Scientist: The target is adenosine kinase from Glomeraceae: MLTETSNDYILLGIGNSLIDLFVYNNEEVEKLIKKYGLLPKPIDKDFNKINGFLNEVSKYPDTLKVPGGTAQNSLRGAQRLLPPNSTVIIGCIGKDEMGKILRRVLNNDGVRTEYTEIDDYPTGVSSFSKLSNNNYFVRNNKGAATQYNLEDLKSPSKWKFVENAKYIYVCGFILKENFHIVKEIYKHALENNKIYATNLGSVKLVTKYKYRMDEISPYWDIIFGNESEALAFAEMSNWNTTDIFEVTKKLAQLPKHSSNFVRMALITRDARSTIYADQNGTIKEYPIIPIAENDLIDATGAGDSFVGGFLSQFIQGKSIDECIMAGHKLANYIIRQVGTQYDSYDSFEHNEVNY

The starting minibinder is: MEKLSEKEKKLLDKLYEESKKYVEEKLGLKNFRPLNKKGQKVLASYLKSGYPVPVYWELEEDPDFVVEVRAWLKDGKLKFEIVQIDI

The two are predicted to dock like this:
């Protein structure tokens, strides 16, 4: 039970609700490719065959099934450093076993799930496997994640979480298929003086959807990204600079509608320092926490965990130094696993990074 | 935008030629094109300093298929690793 129930579900995450499958049984994967008539190429988009394949590999005893999607991963990280019942995720899933797994794992991580369940689409899945010849076989079906319904979002049962949240983290990837949702959320955040945080998503997203980012950037209060994404943003904006410190500052200084929050930009650089800049022209560089090469297993969730750690301390009114340190600590923990995996969620009083 | 030296141009040409071949062989696919070729001064600078750099390839017949390749220079030779496939 939280001691301050008025802060319940203060952080809302919105993004693609996906399960990531990490498949290790290369010989069996190759047999399934033949069975379903799949080719090791992405342009075979027969979703019935893809869903058959995904269903079978998900049943292998050693297939790792972890929540994916940047908003989900970030909120799971944030919740570990926040009082119980601080986080809620909104998204769309299918009525299937993968959807049940997502709900169970996020709930076990302390994140409230307010998923919309639909019949017509399966829960979104991303699978990754290395074949015996070291080629990669990747199959994705984003499924239900792309099927946000604005009327359902605005229903009283869902919208009350939007109205209650003080901090809204919107994954950049939903700019592609769910821009209509993004538009409702940023307008709401501005009108109600809420913190709107986002990420740049990927170099692909920045390159192909810059025009949508330009429409929403005046509403951004906190921008997360990595160096490649920031440099791509600078390039698509014709800033004529590749100085990552200058790029980070320019991101923080983009035109902004609200004057109530000083915009911040946080740019991670893998094993190098993180760069902070704000709208007032502050620029700071923060060294990462070192990791031995043997301990580095999978860097995939590092960015998401950084965001979670940062937001958890920011929401609690901590200094920027403390926010970035928490982000670095959580990222350092997560890169020691395959996928974004956390230990069992602790009770209400577990508000410190202990990884 | 800063101009590339002749040495940097040769290094970047080699980077793109060899990373394309690497992706084609690893995935068994043809007809990749660079997602973009901007920011090349930063790529050349990091590569010369021994830092790994990303190179992004999109499939011409399915531009939503984008491959991120990590590249680095070791003992004067380029090395590659596919980091992510974004579909």
């Amino acid at each position: 039970m939280l001691t301050e129930t008025s802060n319940d579900y203060i952080l809302l995450g919105i993004g693609n609700s996906l399960i990531d499958l990490f498949v290790y049984n290369n010989e069996e994967v190759e047999k399934l490719i033949k069975k379903y008539g799949l080719l090791p190429k992405p342009i075979d988009k027969d979703f019935n065959k893809i869903n058959g394949f995904l269903n079978e590999v998900s049943k292998y005893p050693d297939t790792l099934k972890v929540p994916g999607g940047t908003a989900q991963n970030s909120l799971r990280g944030a919740q570990r450093l926040l009082p119980p019942n601080s986080t809620v995720i909104i998204g769309c899933i299918g009525k299937d076993e993968m959807g049940k797994i997502l709900r169970r794992v996020l709930n076990n991580d302390g994140v409230r799930t307010e998923y919309t369940e639909i019949d017509d689409y399966p829960t979104g899945v991303s699978s990754f496997s290395k074949l015996s010849n070291n080629n990669y076989f990747v199959r994705n079906n984003k499924g239900a994640a792309t099927q946000y319904n604005l009327e359902d979002l605005k229903s009283p049962s869902k919208w009350k979480f939007v109205e209650n949240a003080k901090y809204i983290y919107v994954c950049g990837f939903i700019l592609k298929e769910n821009f209509h949702i993004v538009k409702e959320i940023y307008k709401h955040a501005l009108e109600n003086n809420k913190i709107y945080a986002t990420n740049l998503g990927s170099v692909k997203l920045v390159t192909k959807y810059k025009y949508r980012m330009d429409e929403i950037s005046p509403y951004w209060d906190i921008i997360f990204g990595n160096e490649s994404e920031a440099l791509a943003f600078a390039e698509m904006s014709n800033w004529n600079t590749t100085d990552i410190f200058e790029v980070t500052k320019k991101l923080a200084q983009l035109p902004k509608h609200s004057s109530n929050f000083v915009r911040m930009a946080l740019i991670t650089r893998d094993a190098r320092s993180t760069i902070y800049a704000d709208q007032n022209g502050t620029i700071k560089e923060y060294p990462i926490i070192p990791i031995a090469e043997n301990d580095l297993i999978d860097a995939t969730g590092a960015g998401d965990s950084f965001v979670g750690g940062f937001l958890s301390q920011f929401i609690q009114g901590k200094s920027i130094d403390e926010c970035i340190m928490a982000g670095h600590k959580l990222a350092n923990y997560i890169i020691r696993q395959v996928g974004t995996q956390y230990d069992s969620y602790d009770s209400f009083e577990h508000n410190e990074v202990n990884y | 935008m800063e101009k590339l030296s002749e040495k940097e141009k040769k290094l970047l040409d080699k980077l793109y030629e060899e990373s394309k071949k690497y992706v084609e062989e690893k995935l068994g696919l043809k007809n990749f094109r660079p997602l973009n070729k901007k920011g090349q001064k930063v790529l050349a600078s990091y590569l010369k300093s021994g830092y790994p750099v990303p190179v992004y390839w999109e499939l011409e017949e399915d531009p939503d298929f984008v491959v991120e390749v990590r590249a680095w220079l070791k003992d004067g030779k380029l090395k590659f690793e596919i980091v992510q496939i974004d579909i």

All structures and binding outcomes here are computed, not measured.

Is the D86E variant predicted to bind worse than the starting design?

Colleague: No, better, and it becomes the baseline. The longer side chain still rests against target Lys204, but trades a salt bridge and backbone hydrogen bond there for a hydrogen bond to target Ser202. Binder Ile87 also gains contact with target Arg139 and Asn140, which may contribute.

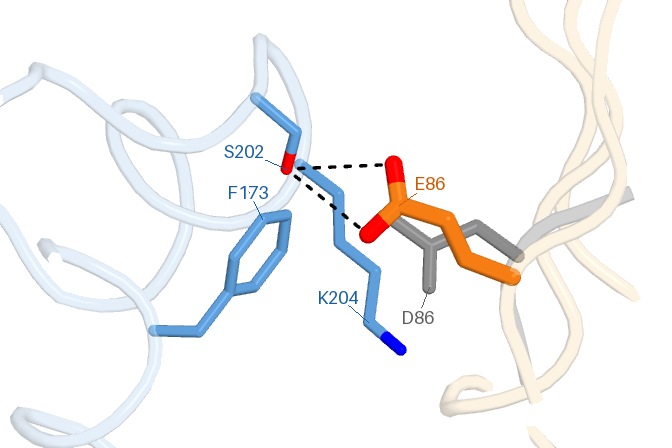
D86E beside target Ser202 and Lys204, with the old side chain gray, the new one orange and target residues blue. Here and below, any dashes link polar atoms that lie close in one sampled model; the text counts only contacts that most of the models share.

Scientist: Summarise the binding consequence of Y46E/Y51L.

Colleague: Greatly reduced predicted binding. Binder Tyr46 hydrogen-bonds to target Glu227 and Arg272. Glutamate pairs with that arginine but brings negative charge near Glu227, probably causing repulsion. Binder Leu51 also loses the contact its tyrosine makes with Arg272, so either mutation could be responsible.

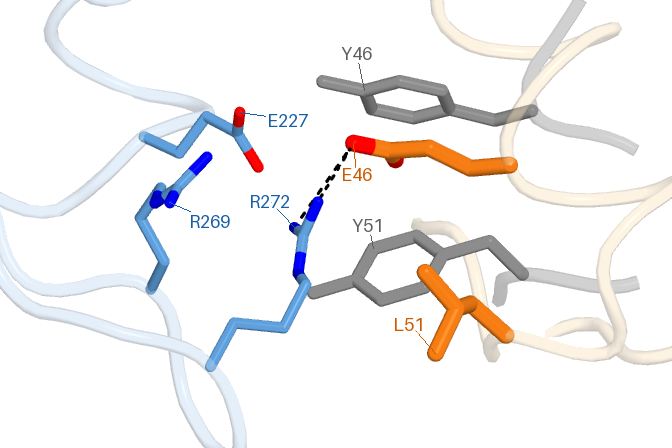
Y46E/Y51L with target Glu227, Arg269 and Arg272.

Scientist: Any binding benefit from L35I/Q84S?

Colleague: None. It's a large predicted liability. Binder Leu35 lies against target Val203, Lys204 and Thr207, whereas isoleucine only grazes Thr207. Neither residue at binder position 84 holds a steady contact, so I suspect isoleucine's branching fits this helix poorly, though that mutation isn't isolated.

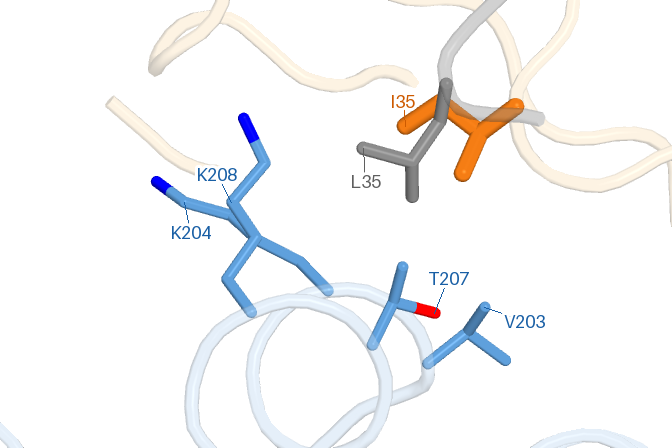
L35I with target Val203, Lys204 and Thr207.

Scientist: For K26I, which way does binding move?

Colleague: Downward: predicted binding deteriorates. Lys26, in the binder's first helix, hydrogen-bonds to the backbone of target Asn134 and leans on Tyr136. Isoleucine's shorter side chain has no hydrogen-bond donor and merely brushes that strand, which may explain the loss.

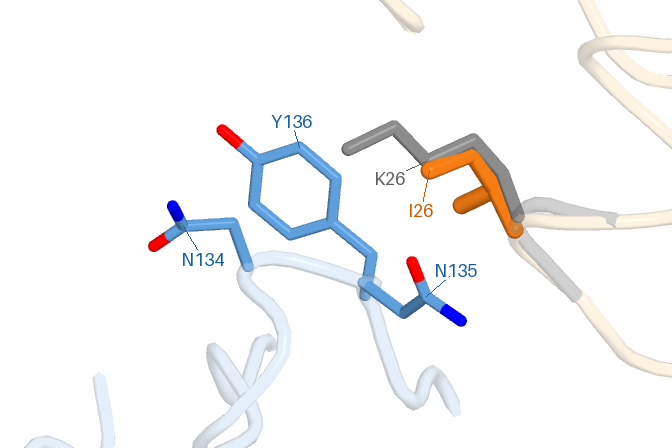
K26I with target Asn134, Asn135 and Tyr136.

Scientist: Is L29F/Y46F worse at binding than the baseline?

Colleague: Yes, it is predicted to be far worse. Binder Phe29 keeps leucine's contacts with target Lys41 and Pro42 and adds Pro40. Binder Phe46, lacking the hydroxyl, loses the hydrogen bonds to target Glu227 and Arg272. That seems the likelier cause, although the mutations come together.

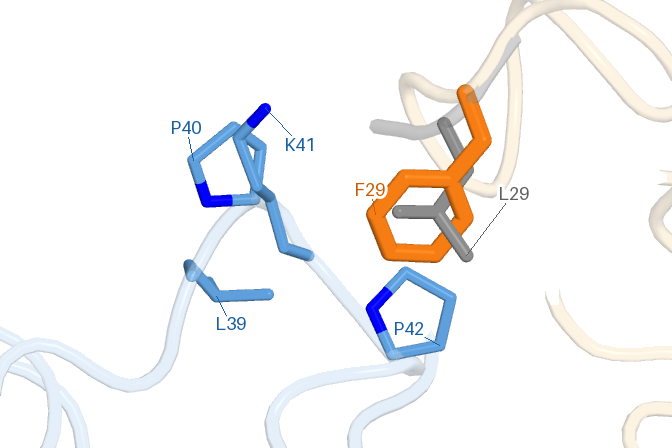
L29F with target Pro40, Lys41 and Pro42.

Scientist: Sum up what P63V does to binding.

Colleague: It reduces predicted binding. The binder's loop proline hardly reaches target Lys208, while valine makes a backbone hydrogen bond to it. However, binder Ile82 and Ile87 lose contact with target Tyr136 and Val138, respectively. Perhaps proline's rigidity helps position the wider interface.

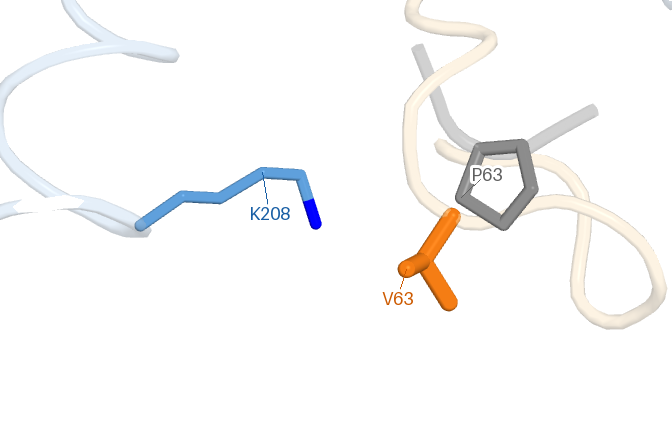
P63V with target Lys208.

Scientist: Does E25M/E86V bring any benefit?

Colleague: None, and the predicted penalty is large. In the baseline, binder Glu25 makes a backbone hydrogen bond to target Asn135, and binder Glu86 engages target Ser202 and Lys204. The variant cannot be placed reliably on the target, so its contacts offer no explanation.

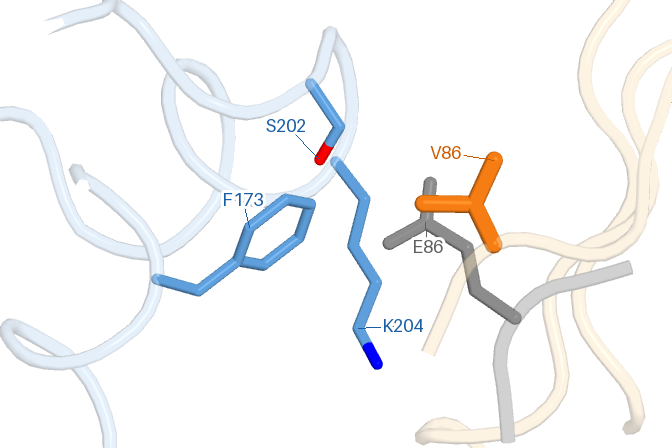
E86V with target Phe173, Ser202 and Lys204.

Scientist: In which direction does E25T/D64Y take binding?

Colleague: Sharply downward, by prediction. Binder Thr25 keeps the backbone bond to target Asn135. Binder Tyr64 adds packing against target Lys204, Lys208 and Tyr209, but gives up aspartate's salt bridge to Lys176. Binder Ile87 also loses target Val138 and Arg139. These losses may outweigh the new packing, but neither mutation can be blamed alone.

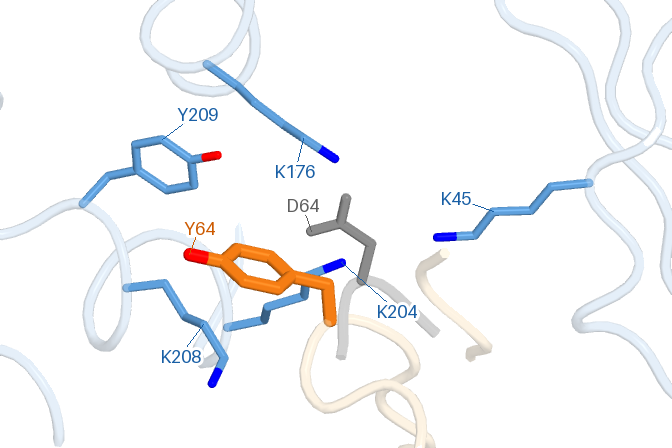
D64Y with target Lys176, Lys204, Lys208 and Tyr209.

Scientist: Does Y46W bind worse than the baseline?

Colleague: Yes, it is modelled as worse. Tryptophan lies against target Glu227 and Leu231 without reproducing tyrosine's hydrogen bonds to Glu227 and Arg272. Binder Ile87 also loses target Arg139 and Asn140. This single mutation suggests that aromatic bulk cannot replace a well-placed hydroxyl.

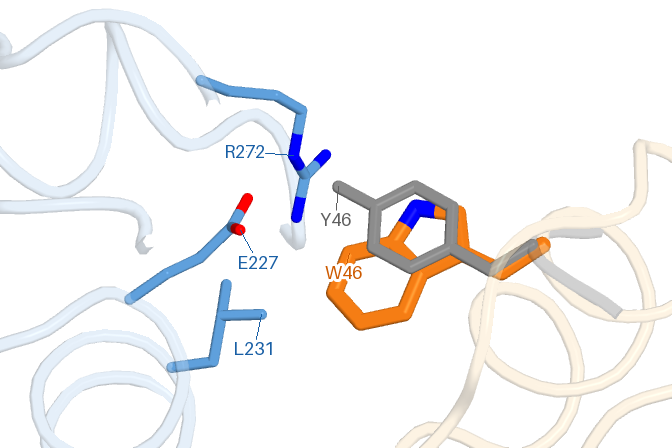
Y46W with target Glu227, Leu231 and Arg272.

Scientist: What is the binding consequence of L27F/I87F?

Colleague: Enhanced predicted binding, so both join D86E in the baseline. Binder Phe27 keeps target Tyr136 and adds Val138. Binder Phe87 retains target Val138, Arg139 and Asn140, reaches Phe128, and makes backbone hydrogen bonds to Lys142, Lys176 and Lys204. The rings plausibly cover the target's strands more fully, offsetting lost polar contacts with target Asn134 and Lys45, though their separate contributions are unknown.

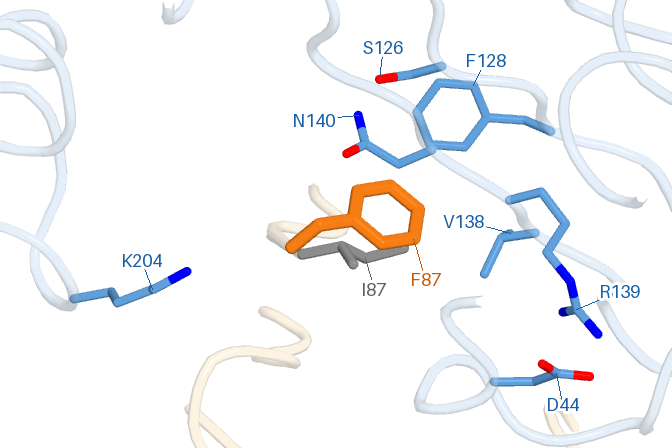
I87F with target Phe128, Val138, Arg139 and Asn140.

Scientist: Any gain from F27P/F65I?

Colleague: None. It's a major predicted liability. Binder Pro27 loses target Tyr136 and Val138 and only skims Pro40. Binder Ile65 meets target Ile43 and Lys45 instead of Pro42 and Val138. The binder shifts, and its Lys26 parts from target Tyr136. Proline may distort the first helix, and removing both rings probably costs hydrophobic packing.

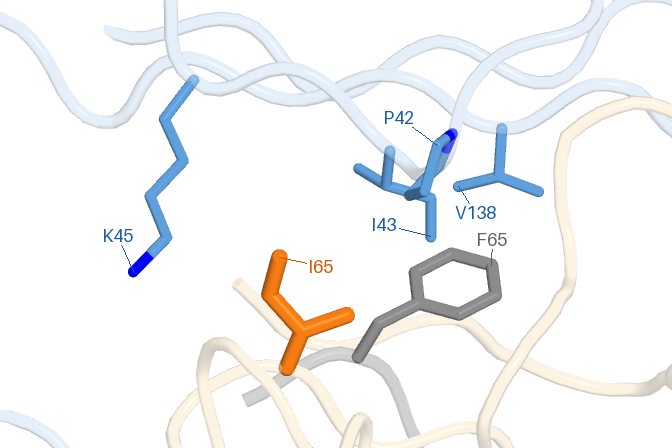
F65I with target Pro42, Ile43, Lys45 and Val138.

Scientist: For Y46R/D64F, indicate the direction of any change.

Colleague: Downward: computed binding weakens. Binder Arg46 replaces tyrosine's hydrogen bonds with a salt bridge to target Glu227, but puts positive charge beside target Arg272. As with glutamate, attracting one partner may mean repelling the other. Binder Phe64 keeps the backbone bond to target Lys204 and adds contact with Lys208 and Tyr209, and its share of the outcome is unclear.

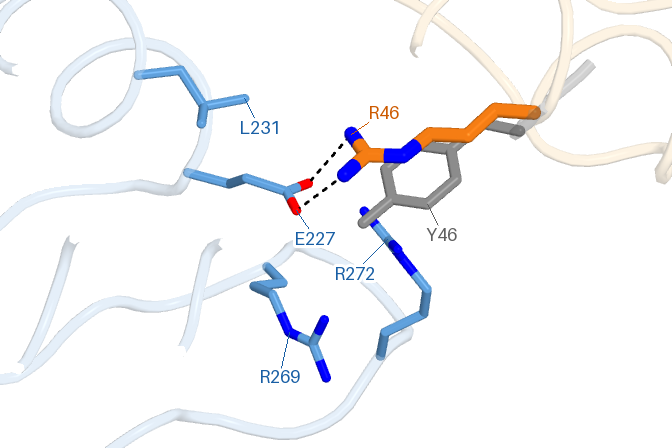
Y46R with target Glu227 and Arg272.

Scientist: Is L12I/K38I worse than the baseline?

Colleague: No, it is predicted to bind better, and both mutations are kept. Binder Lys38 forms a salt bridge with target Glu235. Isoleucine gives that up but nestles against target Leu231, Ala232 and Glu235, suggesting that this helical patch suits a nonpolar side chain. Binder position 12 has no steady target contact before or after, though an indirect effect remains possible.

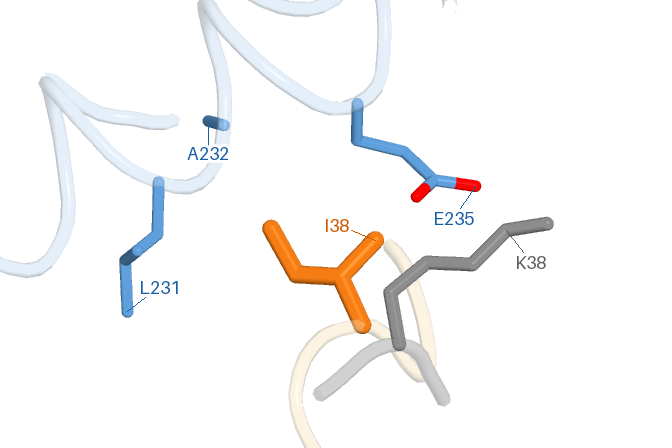
K38I with target Leu231, Ala232 and Glu235.

Scientist: Which design is best overall?

Colleague: The one carrying L12I/L27F/K38I/D86E/I87F. It is predicted to bind far better than the start, with a confidently modelled interface.

Its sequence is: MEKLSEKEKKLIDKLYEESKKYVEEKFGLKNFRPLNKIGQKVLASYLKSGYPVPVYWELEEDPDFVVEVRAWLKDGKLKFEIVQIEF

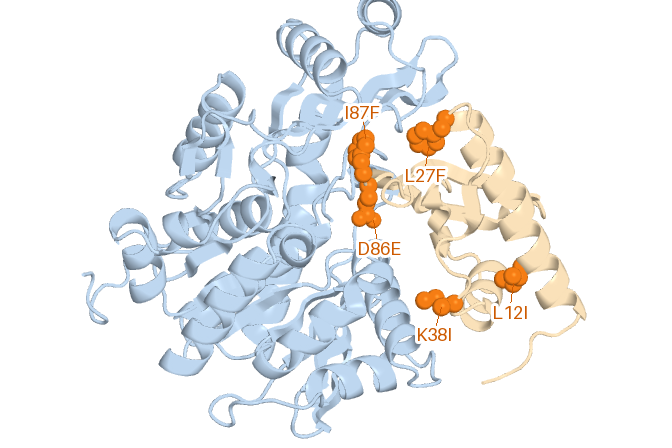
The final complex, with the target pale blue, the binder pale orange and side chains that differ from the start as orange spheres.

Scientist: What does this target want from a binder?

Colleague: The predictions favor nonpolar packing combined with specific hydrogen bonds. That means phenylalanines at binder positions 27 and 87, against target Tyr136, Phe128 and Val138, and isoleucine at binder position 38, against target Leu231 and Ala232, though these come from paired mutations. Single mutations support binder Glu86 for target Ser202, binder Lys26 along the target strand bearing Tyr136, neutral binder Tyr46 between target Glu227 and Arg272, and the binder's loop Pro63. Less directly, the results favor keeping binder Leu35, Asp64 and Phe65.

They argue against adding charge or removing the hydroxyl at binder position 46, and against proline at binder position 27. They also caution against gaining a local contact while loosening the binder's C-terminal packing on the target's strands.